Student: The target is a GDYXXLXY protein from Bacteroidota. Its site combines strands and loops with the side of a helix, and the binder is a 72-residue miniprotein.

Target sequence: MKKYKKIIITLNCALVLIGFNYSIYKNEKLLDGTEVVLFELAPRDPRSLMQGDYMVLNYSNSDIREEDNVSSRGYMVFELDDNRIGHKLRIQEDKEPLNQNEYLLKYTKRNNWSINFGAESYFFQEGHADHYANAKFGALKIDEDGNSLLIGLYNEKLEKINVEEQK

Starting binder: HFLSKKERKKLEKQIIRQIEFFNPEQGKYAVKAVKKAVKNGDYQKLYEIADVVPEQMRLPIIFYIIFLLLNQ

Tutor: All structures and outcomes here are computed, by evaluating modelled interfaces, and none is measured. Each step makes swaps in the best binder so far, the parent.

Student: The first step is tyrosine 29 to valine with glutamine 56 to methionine. Tyr29 touches target Phe123, Phe124 and Gln125 and hydrogen-bonds to Glu165; Gln56 bonds to target Ser148's backbone.

Tutor: A large predicted loss, so the parent stays. The binder cannot be placed reliably. Valine may be too small to replace the ring, though either swap could be responsible.

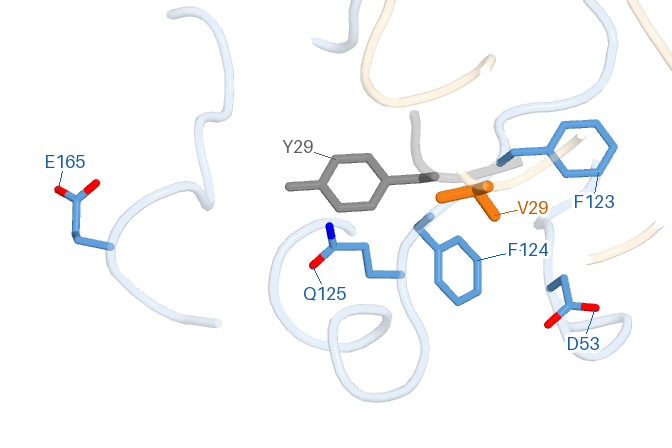
Tyrosine 29 to valine near target Phe123, Phe124 and Gln125, with the old side chain gray, the new orange and target residues blue. In every panel, a dashed line is a polar contact in that particular model; only those that persist from model to model count as bonds in the text.

Student: What about alanine 30 to methionine? Ala30 rests against target Phe123.

Tutor: Predicted binding is stronger, and this becomes the parent. Met30 still meets Phe123, while binder Pro24 reaches target Leu31 and binder Glu25 bonds to target Tyr122. These additions may outweigh the contacts lost nearby.

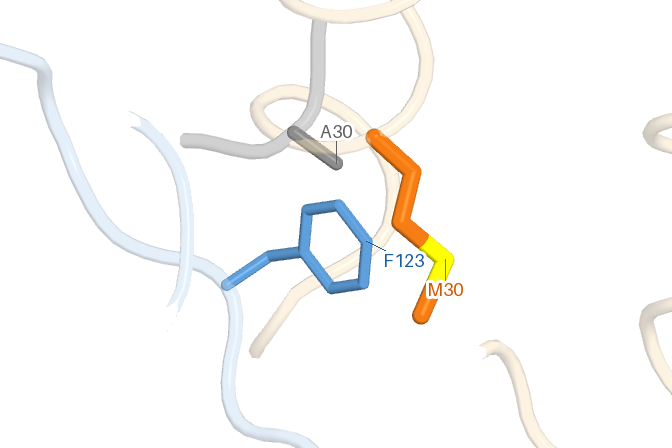
Alanine 30 to methionine beside target Phe123.

Student: And glutamate 20 to leucine with proline 24 to glutamate? Glu20 has no regular partner; Pro24 touches target Leu31.

Tutor: Predicted binding is about level, so neither is kept. Neither new residue holds a target contact, suggesting that the Leu31 contact is dispensable.

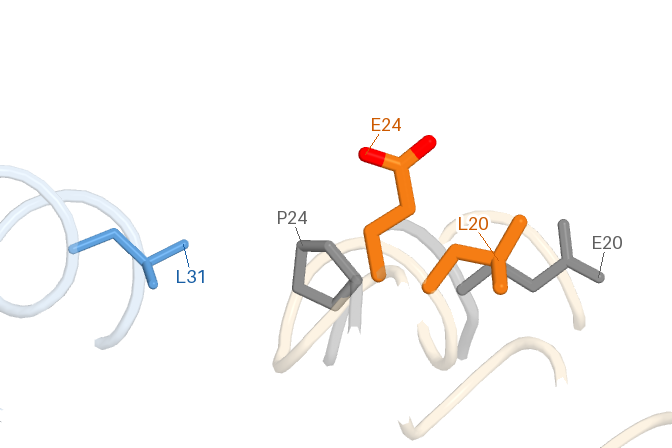
Proline 24 to glutamate and glutamate 20 to leucine, with target Leu31.

Student: Phenylalanine 2 to glycine with valine 53 to methionine? Both sit in loops, Phe2 against target Lys2, Lys5, Lys6 and Ile9, and Val53 against target Phe123.

Tutor: The prediction hardly moves, and the parent stays. Gly2 loses those contacts while Met53 keeps Phe123, so the binder's tip probably contributes little.

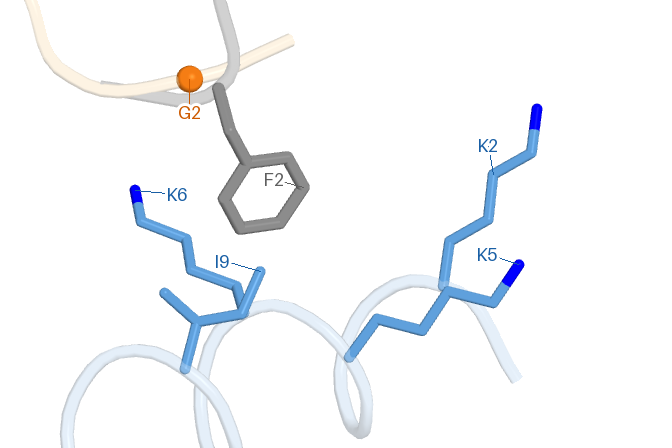
Phenylalanine 2 to glycine near target Lys5, Lys6 and Ile9.

Student: Glutamate 25 to aspartate with leucine 59 to glutamate? Glu25 contacts target Tyr122 and Ile151 and forms a salt bridge with Lys160; Leu59 grazes target Phe20.

Tutor: No real predicted change, so both are dropped. The shorter Asp25 keeps its hydrogen bond to Tyr122 but loses Ile151 and the bridge, which seem expendable. Glu59 still only grazes Phe20.

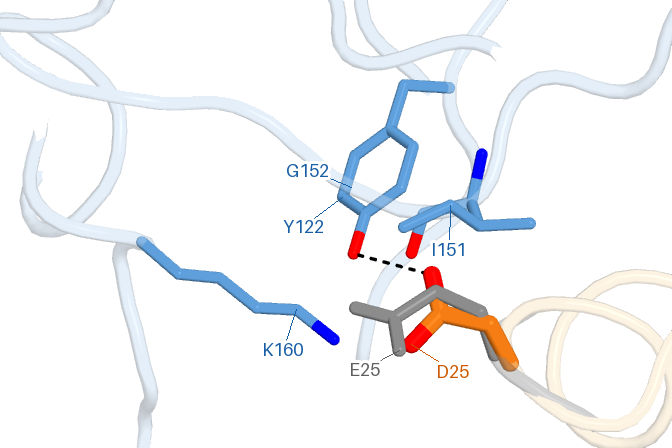
Glutamate 25 to aspartate near target Tyr122, Ile151 and Lys160.

Student: How about phenylalanine 2 to tyrosine with isoleucine 49 to alanine? Phe2 has those same partners; Ile49, in helix 3, presses on target Phe123.

Tutor: Predicted binding is much weaker, and the parent stands. Tyr2 retains target Lys5 and Ile9, but Ala49 loses contact. Since position 2 tolerates glycine, lost hydrophobic packing at 49 is the likelier cause.

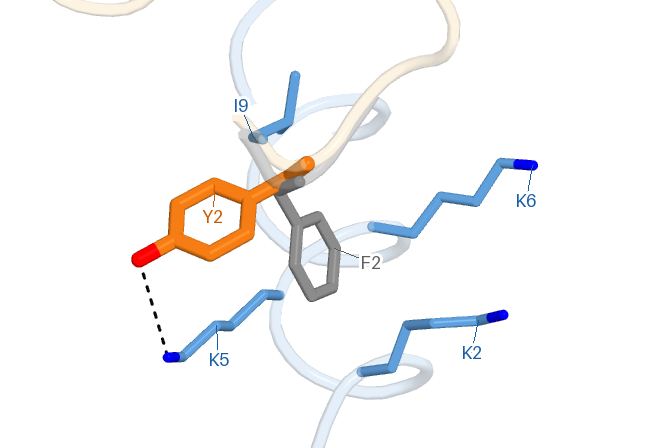
Phenylalanine 2 to tyrosine near target Lys5 and Ile9.

Student: Methionine 30 to alanine with valine 52 to isoleucine? Met30 touches target Phe123; Val52, in helix 3, touches target Tyr54, Ser121 and Phe123.

Tutor: A predicted gain, giving a new parent. The binder shifts, and Ile52 trades Phe123 for target Val56 while keeping Tyr54 and a backbone hydrogen bond to Ser121. With Ala30 restored, Ile52 is the only difference from the start, so it earns the credit. Its extra carbon probably covers the strand surface better.

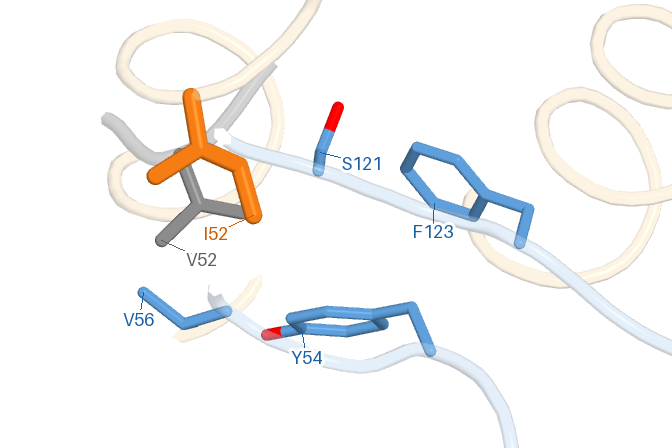
Valine 52 to isoleucine among target Tyr54, Val56, Ser121 and Phe123.

Student: Glutamine 18 to leucine with isoleucine 49 to tryptophan? Gln18 meets target Val16; Ile49 now touches target Tyr54 and Phe123.

Tutor: The pair is predicted to impair binding greatly and is discarded. Leu18 lies against target Phe20 and Ile24. Trp49 keeps both partners and bonds to Tyr54, but the binder moves, and its Asn23 loses a bond to target Leu150. The bulky ring may force that move.

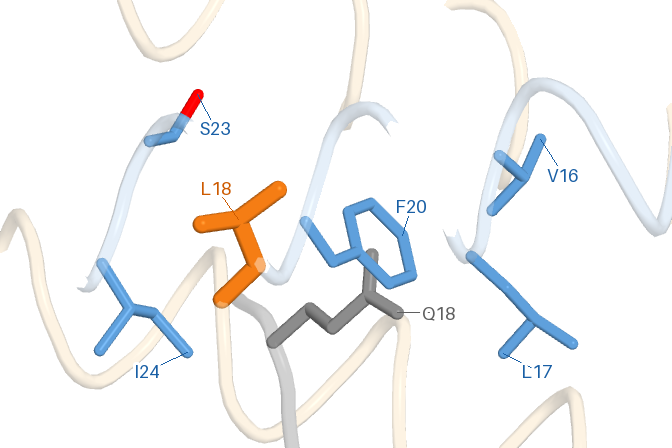
Glutamine 18 to leucine near target Val16, Phe20 and Ile24.

Student: In helix 2, glutamine 26 to phenylalanine with alanine 30 to tyrosine? Both touch target Phe123; Gln26 also bonds to its backbone and contacts target Tyr122.

Tutor: The predicted loss is large, and neither is kept. No dependable arrangement emerges, so crowding of Phe123 by two new rings is only a guess.

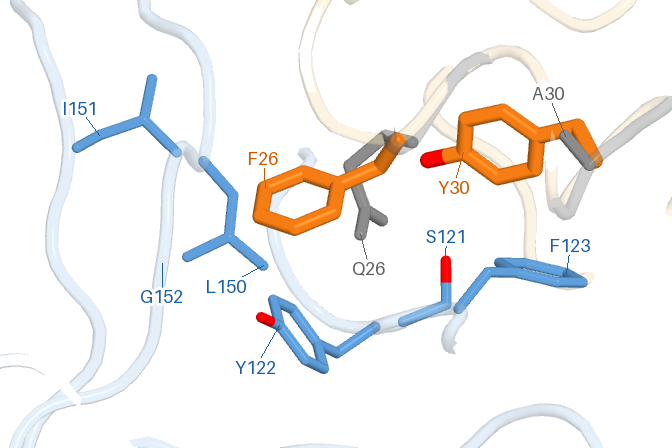
Glutamine 26 to phenylalanine and alanine 30 to tyrosine near target Tyr122 and Phe123.

Student: Leucine 3 to valine with tyrosine 29 to arginine? Leu3 has no consistent contact; Tyr29 covers target Phe123, Phe124 and Gln125.

Tutor: Predicted binding is weaker, so the parent remains. Val3 brushes target Lys6. Arg29 touches both phenylalanines and bonds to Phe123's backbone, but misses Gln125. A flat ring may suit this patch better than a flexible, charged chain.

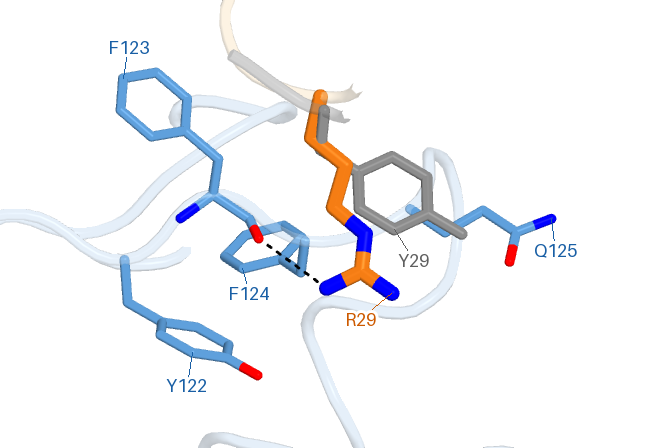
Tyrosine 29 to arginine beside target Phe123, Phe124 and Gln125.

Student: What of lysine 10 to glutamate? Lys10, in helix 1, has no lasting target contact.

Tutor: Predicted binding is essentially unchanged, and the swap is left behind. Glu10 also finds no partner, which probably explains why reversing the charge matters so little.

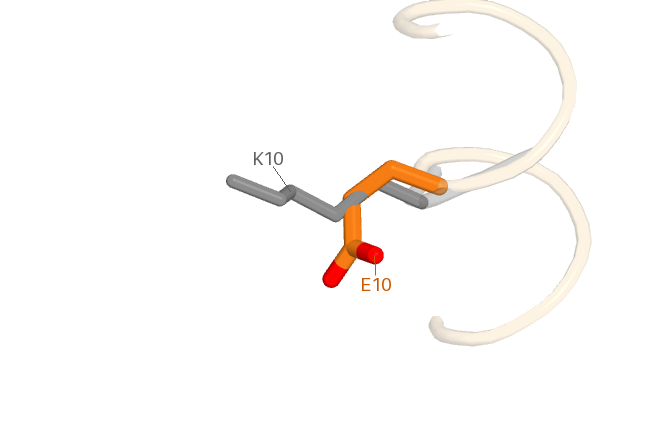
Lysine 10 to glutamate, with no target residue close enough to draw.

Student: Phenylalanine 21 to glutamine with phenylalanine 22 to valine? Phe21 lies on target Phe20 and Ile24, and Phe22 on target Ser23, Asn27 and Leu149.

Tutor: This step is predicted to diminish binding and is not kept. The binder shifts, both new residues touch Ile24, and Val22's backbone bonds to Asn27. The smaller side chains probably cover the target helix less well.

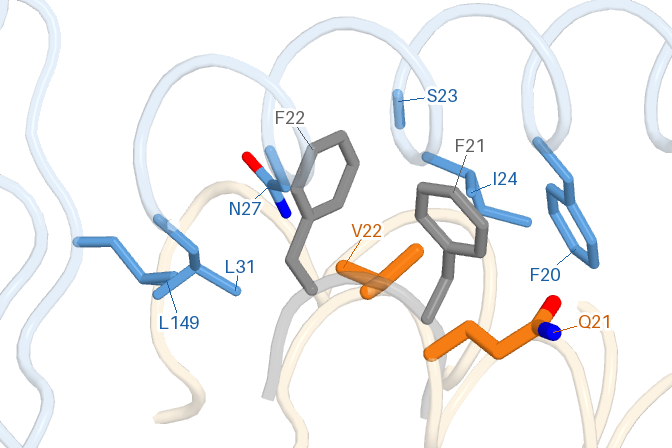
Phenylalanine 21 to glutamine and phenylalanine 22 to valine near target Phe20, Ile24 and Asn27.

Student: And glutamine 26 to tryptophan alone? Gln26 touches target Tyr122 and Phe123, bonding to the latter's backbone.

Tutor: A predicted loss, so Gln26 stays. Trp26 touches both rings but bonds to target Leu150's backbone instead. Added bulk seems a poor substitute for glutamine's well-placed amide.

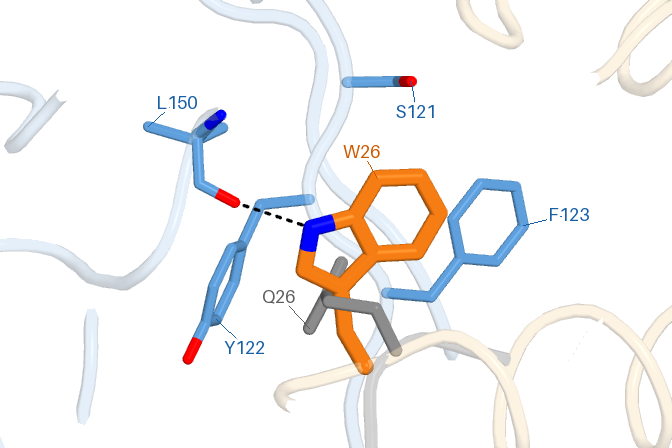
Glutamine 26 to tryptophan near target Tyr122, Phe123 and Leu150.

Student: Tyrosine 29 to serine with isoleucine 52 to leucine? Tyr29 spans target Phe123 to Gln125; Ile52 meets target Tyr54, Val56 and Ser121.

Tutor: Predicted binding is far weaker, and both are dropped. There is no trustworthy placement to inspect. Losing the ring fits the earlier losses at 29, but leucine's different branching could also matter.

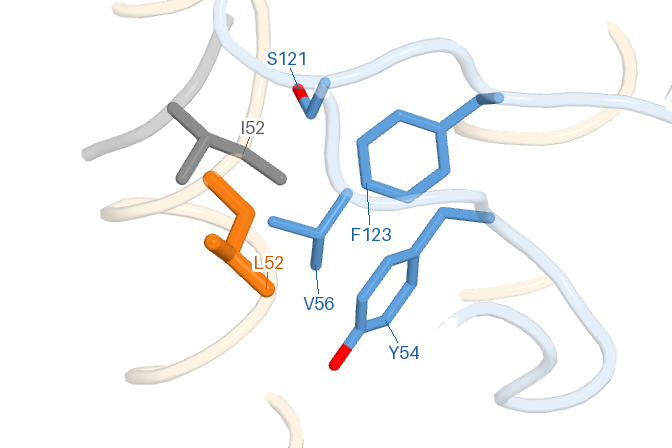
Isoleucine 52 to leucine near target Tyr54, Val56 and Ser121.

Student: Lysine 36 to arginine with phenylalanine 63 to leucine? Lys36, in helix 2, forms a salt bridge with target Glu126; Phe63 touches target Asn12 and Leu15.

Tutor: Together they are predicted to improve binding, and both enter the parent. Arg36 bridges target Asp53 as well as Glu126, Leu63 loses contact, and binder Lys28 pairs with target Glu165. Arginine's broad charged group plausibly suits the two acids, although neither swap appears alone.

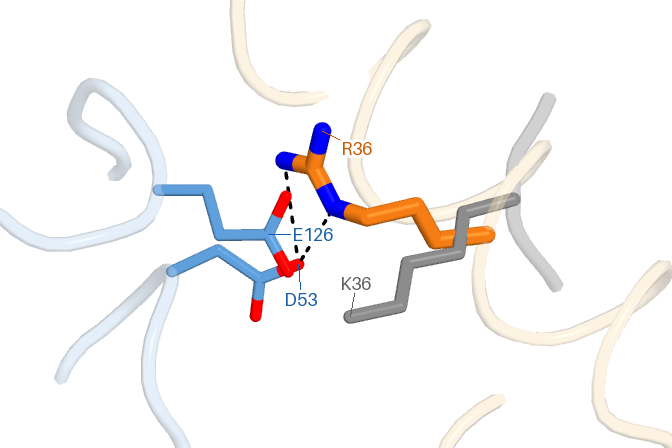
Lysine 36 to arginine with target Asp53 and Glu126.

Student: Glutamine 26 to phenylalanine with lysine 45 to threonine? Gln26 still meets target Tyr122 and Phe123. Lys45 bridges target Asp53, touches Tyr54 and bonds to Gln51's backbone.

Tutor: Predicted binding weakens, and the parent holds. In a shifted arrangement, Phe26 touches both rings without the bond to Phe123, and Thr45 keeps only Tyr54. Lost polar contacts at either position could explain it.

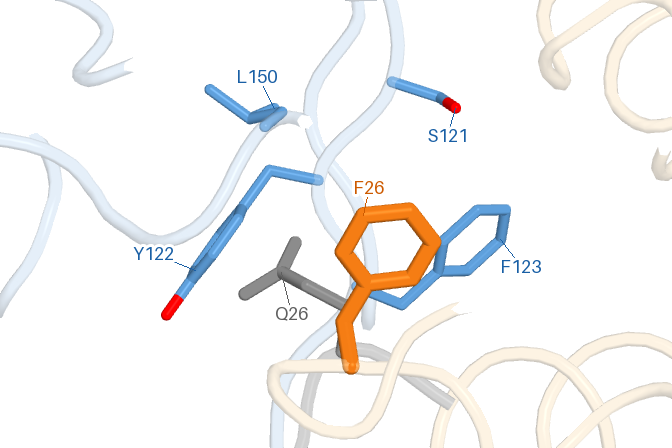
Glutamine 26 to phenylalanine beside target Tyr122 and Phe123.

Student: Lysine 45 to tyrosine with isoleucine 49 to valine? Lys45 has those same partners; Ile49 sits against target Tyr54 and Phe123.

Tutor: A large predicted loss; neither carries forward. The binder moves. Tyr45 touches Tyr54 and hydrogen-bonds to Asp53 but cannot form a salt bridge, while Val49 reaches only Phe123. Charge and packing probably both suffer.

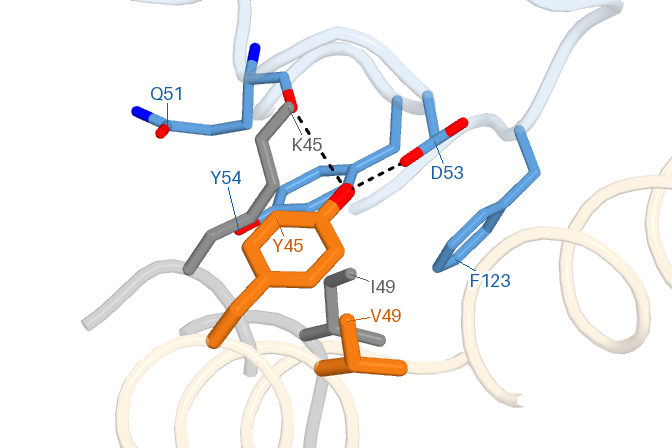
Lysine 45 to tyrosine and isoleucine 49 to valine near target Asp53, Tyr54 and Phe123.

Student: Phenylalanine 22 to proline with proline 54 to serine? Phe22 now just brushes target Asn27 and Leu149, as Pro54 does target Gly118 and Ser121.

Tutor: They are predicted to diminish binding sharply and are set aside. Pro22 skims target Leu31 and Leu149, and Ser54 has no stable partner. Such light contacts explain little. Proline may distort helix 1, since the binder shifts and its Asp51 loses a salt bridge with target Arg110.

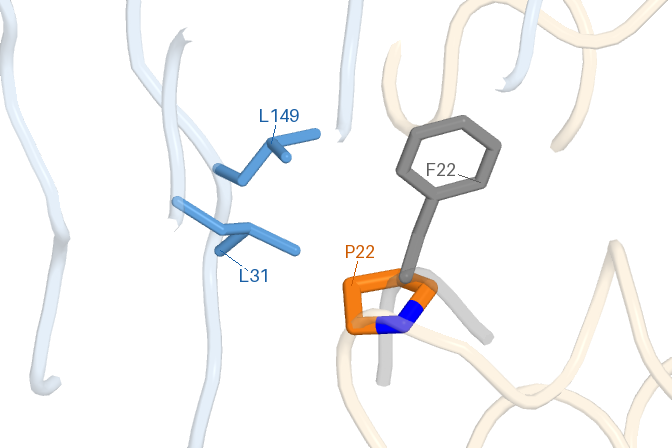
Phenylalanine 22 to proline near target Leu31 and Leu149, with the old binder overlaid on the new pose.

Student: Phenylalanine 21 to isoleucine with isoleucine 52 to lysine? Phe21 touches target Ile24; Ile52 touches target Tyr54, Val56 and Ser121.

Tutor: Predicted binding is much weaker, so the parent stays. Ile21 meets target Ile24 and Glu28. Lys52 keeps Tyr54 and the backbone bond to Ser121, but exchanges Val56 for target Phe123 as the binder shifts. A charge probably fits poorly on this largely nonpolar patch.

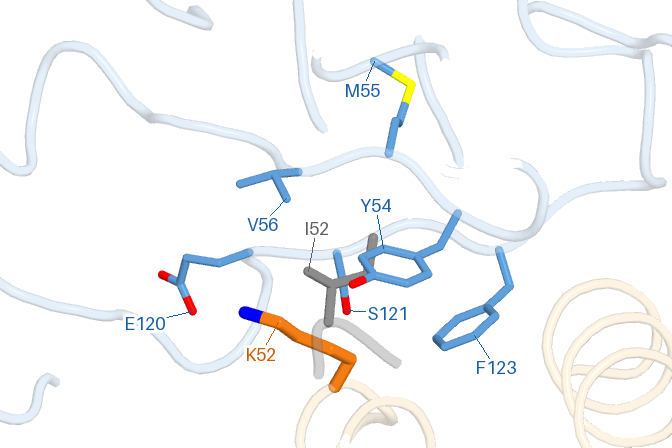
Isoleucine 52 to lysine among target Tyr54, Val56, Ser121 and Phe123.

Student: Which design comes out best overall?

Tutor: The one carrying valine 52 to isoleucine, lysine 36 to arginine and phenylalanine 63 to leucine. Its predicted binding is far stronger than the start's, and its interface is modelled with confidence.

Final binder: HFLSKKERKKLEKQIIRQIEFFNPEQGKYAVKAVKRAVKNGDYQKLYEIADIVPEQMRLPIILYIIFLLLNQ

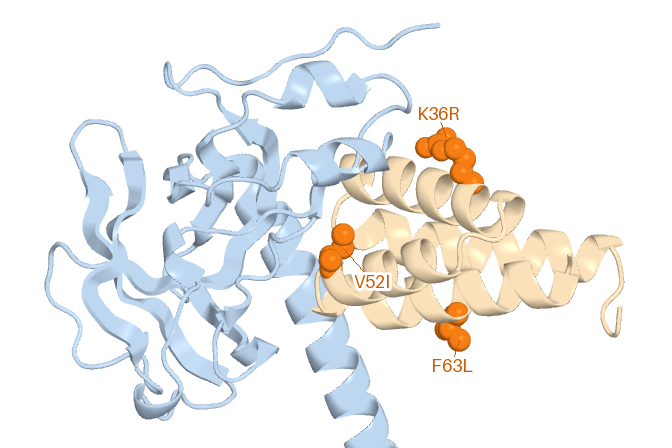
The final complex, with the target pale blue, the binder pale orange and side chains that differ from the start as orange spheres.

Student: So what does this target want from a binder?

Tutor: The predictions favor closely fitted hydrophobic packing over target Phe123, Tyr54 and Val56. Binder Ile52 has the clearest support. Paired swaps also point to isoleucine at 49, tyrosine at 29 and rings at 21 and 22 by the target helix.

Around that core, they favor binder Gln26 bonding to the target backbone, and probably Arg36 and Lys45 facing the acidic patch of target Asp53 and Glu126. Binder positions 2, 10, 20, 24 and 25 look tolerant. The predictions argue against rings at 26 and, less certainly because the swaps come in pairs, against shrinking 29, resizing 49, a charge at 52 or proline at 22.